# Shaping a nanobody around a glutaredoxin's tryptophan

A tryptophan, with its broad aromatic face, marks the site on our target, a glutaredoxin domain-containing protein from Prymnesiophyceae. All structures and binding outcomes here are computed, and none comes from an experiment.

Target: MTWALLGLLVGSSHALHVSHVPHRFTPRSTRCGAPLLTASPTNLEETISQTVSKDQVVIWSKSWCPYSAQVKALFDDMSQPWTAIELDERDDGEQLQVALLAMTQQRTVPNVFIAGRHLITKDLCDLRDTPQPARSAKLDKWLLEGPPPPTAM

Starting nanobody: EVQLQASGGGFVQPGGSLRLSCAASGAISSDSDMGWFRQAPGKEREFVSAIFNLGGVIHYYADSVKGRFTISRDNSKNTVYLQMNSLRAEDTATYYCAWFENDGFGIGPAYWGQGTQVTVSS

Numbering runs sequentially along each chain, without an antibody scheme. Initially, binder Phe37, Phe47, Phe52 and Phe100 surround that tryptophan, target Trp64. The binder's CDR2 loop meets target Pro66 and Tyr67, while CDR3 runs along target Arg107 to Val109. Each mutant builds on the current lead, the best design so far.

## p.Ile28Thr, p.Ile58Leu and p.Asn102Lys

Binder Ile28, Ile58 and Asn102, one in each CDR, have no lasting target contacts. The mutant should bind far less avidly than the starting design, which remains the lead. No reliable complex emerges, and the original contacts don't explain why.

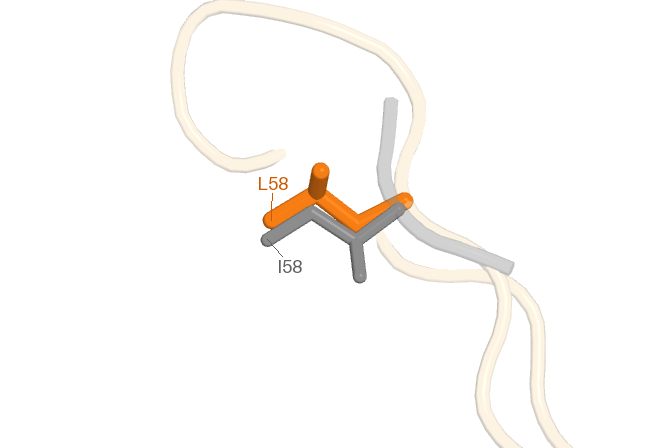
p.Ile58Leu overlaid on the starting pose, old side chain gray and new orange, with no target residue (blue in other close-ups) near enough to draw. These views use one predicted model apiece and draw its polar contacts as dashes; only those that persist from model to model count as bonds in the text.

## p.Leu54Ile, p.Phe105Leu and p.Gly108Thr

In CDR2, Leu54 rests against target Tyr67. In CDR3, Phe105 meets target Thr121 and Cys125, while Gly108 only grazes the surface. Grafting on these substitutions improves the predicted grip, and all three carry forward.

The pose shifts. Ile54 spans target Pro66, Tyr67 and Gln70, Leu105 reaches target Val71, Leu124, Cys125 and Arg128, and the new threonine meets target Arg107 and Thr108. Binder Asn102 gains a hydrogen bond to target Tyr67. Better nonpolar packing may help, though no substitution can claim sole credit.

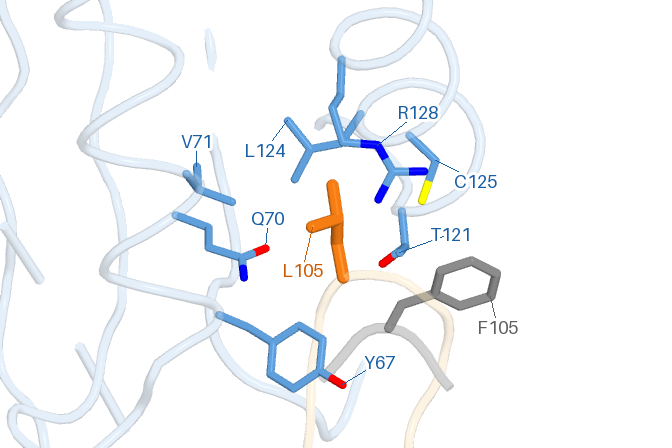
p.Phe105Leu beside target Val71, Leu124, Cys125 and Arg128.

## p.Asp33Ser, p.Leu105Ile and p.Pro109Gly

Binder Leu105 occupies the patch around target Leu124, while Asp33 in CDR1 and Pro109 in CDR3 brush target Tyr67 and Trp64, respectively. These substitutions are expected to lower affinity sharply and are dropped. With no dependable pose, the cause is uncertain, but trading rigid proline for glycine may slacken CDR3.

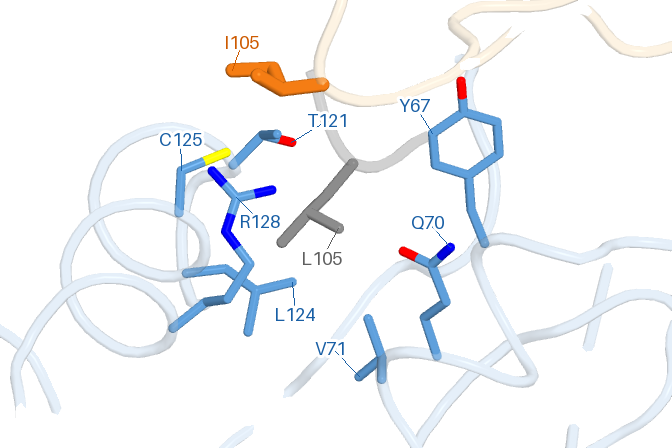
p.Leu105Ile overlaid on the lead's pose, near target Val71, Leu124 and Cys125.

## p.Asn102Thr

Binder Asn102 lies against target Tyr67 and hydrogen-bonds to it. The threonine mutant should bind more avidly, and it becomes the current lead.

Thr102 keeps the packing without that bond, while binder Tyr60 gains a hydrogen bond to the backbone of target Ser63. Threonine's methyl group may suit the neighboring aromatic ring.

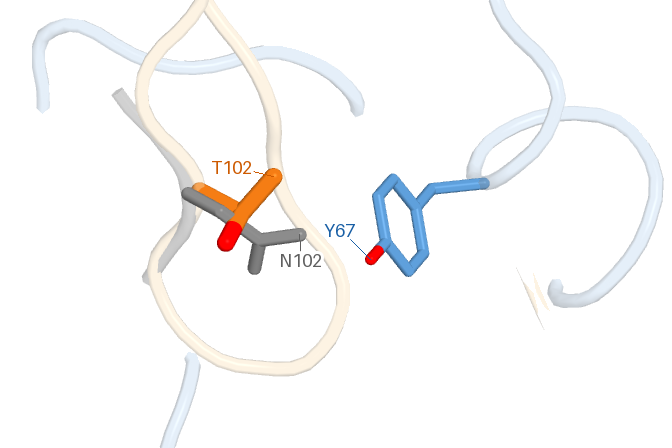
p.Asn102Thr beside target Tyr67.

## p.Thr102Ser, p.Gly104Ala and p.Gly106Ile

Binder Thr102 leans on target Tyr67, which both CDR3 glycines skim. Grafting on this trio greatly loosens the modelled grip, so the lead stands. The mutant has no convincing placement. Isoleucine may be too bulky for the space beside target Val109.

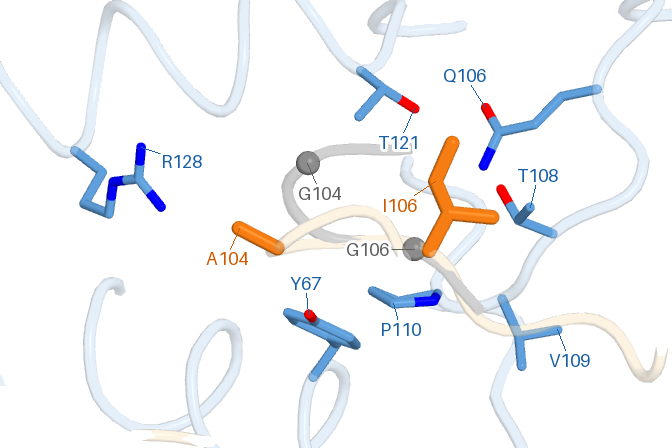
p.Gly106Ile and p.Gly104Ala overlaid on the lead's pose, near target Tyr67, Val109 and Thr121.

## p.Ile58Leu, p.Thr102Lys and p.Gly106Ala

Binder Ile58 lacks a steady partner, Thr102 touches target Tyr67, and Gly106 skims target Thr108 to Pro110. These substitutions are expected to raise affinity, and all join the current lead.

In a shifted pose, Leu58 reaches target Pro66 and Ala106 fits against target Thr108 and Val109, perhaps filling a small gap. Target Tyr67 now hydrogen-bonds with binder Lys102, Asp33 and the Asn53 backbone. Binder Asp103 switches its hydrogen bond from target Thr108 to Thr121, and binder Tyr60 loses its bond. Leu58 and Lys102 also appear in the first mutant, so context apparently matters.

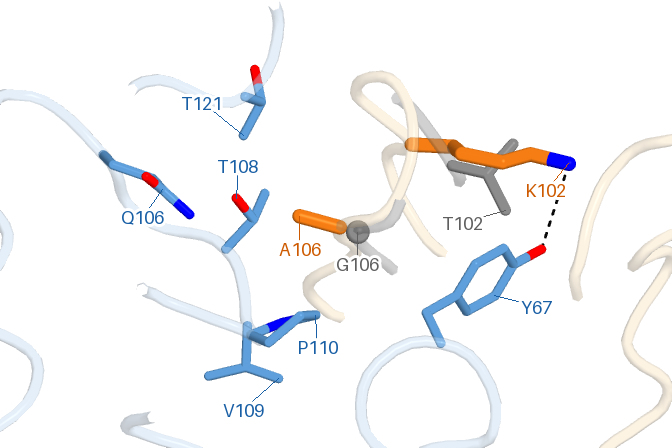
p.Gly106Ala and p.Thr102Lys with target Tyr67, Thr108 and Val109.

## p.Gly104Arg, p.Leu105Ile and p.Ile107Val

Binder Gly104 grazes target Cys125, Leu105 fills the adjoining patch, and Ile107 contacts target Cys65 and Tyr67. This mutant should bind about as well as the current lead, which stays.

As the pose shifts, Arg104 meets target Thr121, Lys122 and Cys125, but Ile105 loses target Val71 and Arg128. Val107 loses target Cys65 while preserving a backbone hydrogen bond with target Val109. Gains and losses plausibly cancel.

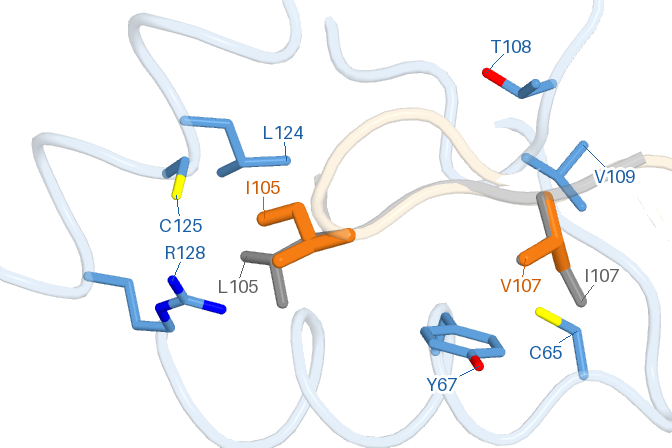
p.Leu105Ile and p.Ile107Val with target Cys65, Tyr67, Leu124 and Cys125.

## p.Phe52Leu, p.Gly104Met and p.Ala106Thr

Binder Phe52 presses on target Trp64 and Pro66, Gly104 makes only glancing contact, and Ala106 meets target Thr108 and Val109. Grafting on these substitutions is predicted to loosen the grip severely, and none is kept. No trustworthy pose results. Losing an aromatic ring or crowding alanine's niche could be responsible.

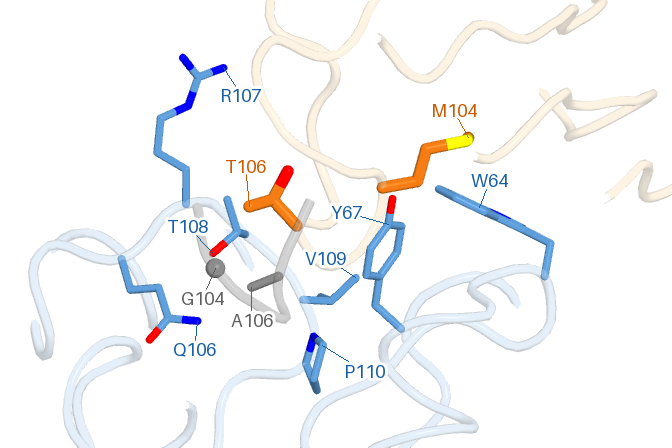
p.Ala106Thr and p.Gly104Met overlaid on the lead's pose, near target Tyr67, Thr108 and Val109.

## p.Ile54Lys

Binder Ile54 covers target Pro66, Tyr67 and Gln70. Lysine here is expected to lower affinity greatly, so isoleucine stays.

Lys54 retains target Pro66 and Tyr67 but loses Gln70. The pose moves, costing binder Asn53 and Asp103 their hydrogen bonds and Leu58 its packing. This helical surface probably prefers a compact hydrophobic group to a long, charged one.

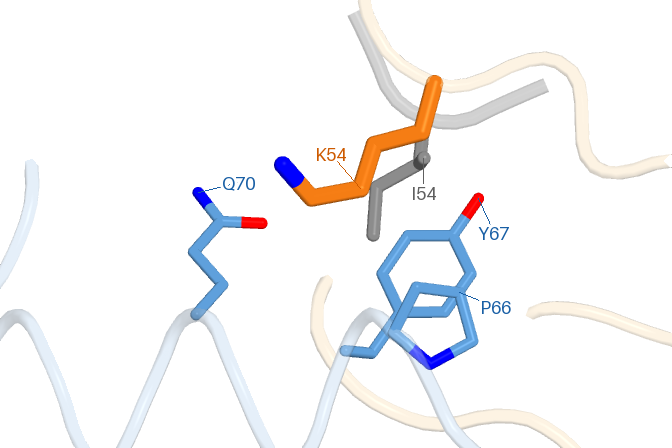
p.Ile54Lys beside target Pro66, Tyr67 and Gln70.

## p.Tyr111Arg

Binder Tyr111, at the end of CDR3, has no persistent target contact. The arginine mutant should bind much as the current lead does and is not adopted. Arg111 finds no steady partner either, which may explain the tolerance.

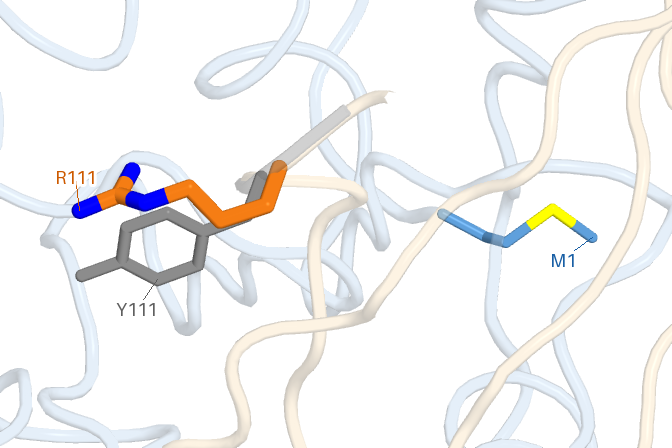
p.Tyr111Arg with target Met1.

## p.Ile54Val, p.Phe100Ile and p.Tyr111Ile

Binder Ile54 sits on the target's Pro66 helix, Phe100 flanks target Trp64, and Tyr111 is unengaged. Grafting on this set greatly weakens the computed grip, leaving the lead unchanged. The complex is too uncertain to inspect, but smaller side chains at 54 and 100 could leave gaps.

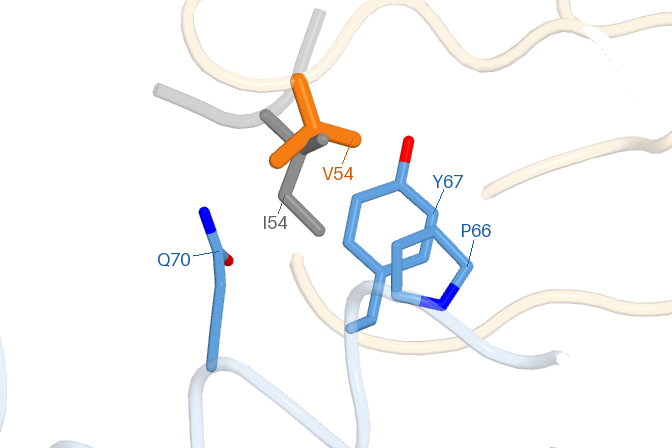
p.Ile54Val beside target Pro66, Tyr67 and Gln70.

## p.Phe52Gln, p.Asp103His and p.Ile107Met

Binder Phe52 contacts target Trp64 and Pro66, Asp103 hydrogen-bonds to target Thr121, and Ile107 lies against target Cys65 and Tyr67. These substitutions are expected to lower affinity steeply and are discarded. No credible pose emerges, perhaps because aromatic packing, a polar contact and loop fit are disturbed together.

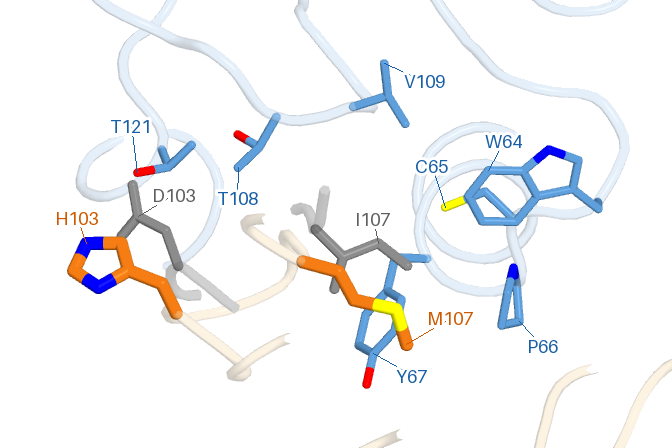
p.Ile107Met and p.Asp103His overlaid on the lead's pose, near target Cys65, Tyr67 and Thr121.

## p.Phe52Leu, p.Glu101Gly and p.Thr108His

Binder Phe52 borders target Trp64. Binder Glu101 forms a salt bridge with target Arg107, which the binder's Thr108 also touches. This mutant should bind far less avidly, so the current lead holds. Its placement is unresolved. Glycine cannot make the salt bridge, although either accompanying substitution could also contribute.

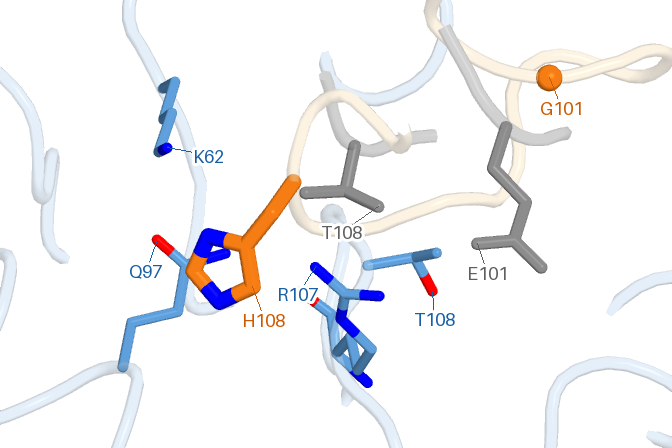
p.Thr108His and p.Glu101Gly overlaid on the lead's pose, near target Gln97, Arg107 and Thr108.

## p.Phe100Ile, p.Asp103Ser and p.Thr108Ala

Binder Phe100, Asp103 and Thr108 engage target Trp64, Thr121 and Arg107, respectively. Grafting on these substitutions loosens the predicted grip drastically, and they are set aside. There is no reliable structure, but shrinking all three side chains may remove too much contact surface.

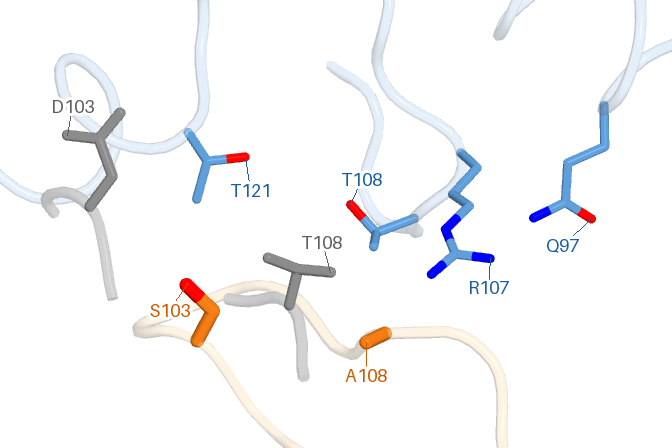
p.Thr108Ala and p.Asp103Ser with target Arg107, Thr108 and Thr121.

## p.Ile54Met, p.Phe100Val and p.Glu101Asp

Binder Ile54 covers the target's Pro66 helix, Phe100 meets target Trp64, and Glu101 pairs with target Arg107. These substitutions are expected to lower affinity greatly, so the lead remains. Without a dependable pose, the reasons are tentative: valine lacks the aromatic face, and aspartate keeps the charge but shortens its reach.

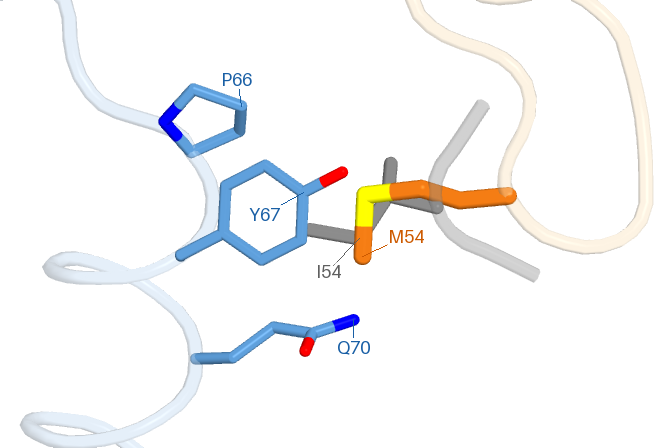
p.Ile54Met overlaid on the lead's pose, near target Pro66, Tyr67 and Gln70.

## p.Tyr111Asp

Binder Tyr111, still without a regular partner, becomes acidic. The mutant should bind less avidly than the current lead, so tyrosine stays. Asp111 makes no lasting contact, and binder Pro109 gains packing against target Trp64. These contacts don't explain the decline.

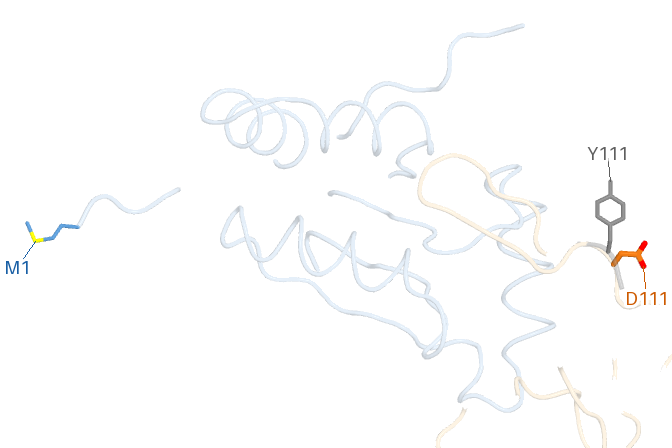
p.Tyr111Asp with target Met1.

## The resulting design

The best design carries p.Leu54Ile, p.Ile58Leu, p.Asn102Lys, p.Phe105Leu, p.Gly106Ala and p.Gly108Thr. It is predicted to bind far better than the start, with a confidently modelled interface.

Final nanobody: EVQLQASGGGFVQPGGSLRLSCAASGAISSDSDMGWFRQAPGKEREFVSAIFNIGGVLHYYADSVKGRFTISRDNSKNTVYLQMNSLRAEDTATYYCAWFEKDGLAITPAYWGQGTQVTVSS

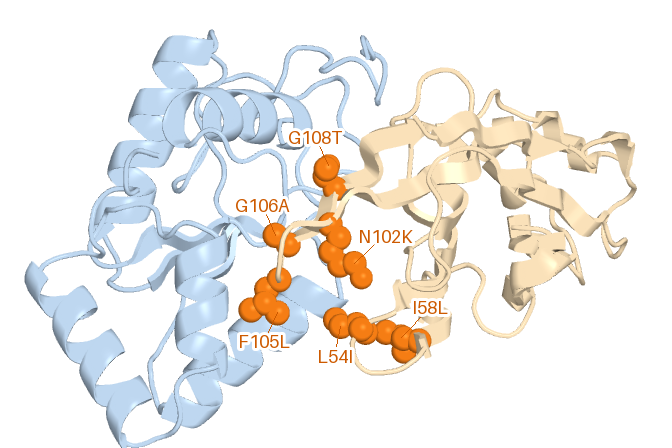
The final complex, target pale blue and binder pale orange, with side chains that differ from the start as orange spheres.

## What this target wants

The predictions favor aromatic company for target Trp64, supplied by binder Phe37, Phe47, Phe52, Tyr60 and Phe100. They favor branched hydrophobic residues on the helices, with binder Ile54 and Leu58 over target Pro66 and binder Leu105 beside target Leu124. Target Tyr67 takes both packing and hydrogen bonds, notably from binder Asp33 and Lys102.

In CDR3, the favored arrangement pairs Glu101 with target Arg107 and Asp103 with target Thr121. Small Ala106 and Thr108 flank Ile107, whose backbone bonds to target Val109.

The clearest things to avoid, each tested alone, are lysine at binder position 54 and aspartate at 111. Every mutant that replaces binder Phe52, Phe100, Glu101 or Asp103, or enlarges position 106 beyond alanine, is also predicted to bind far worse, although those substitutions always come with others and their individual costs remain unknown.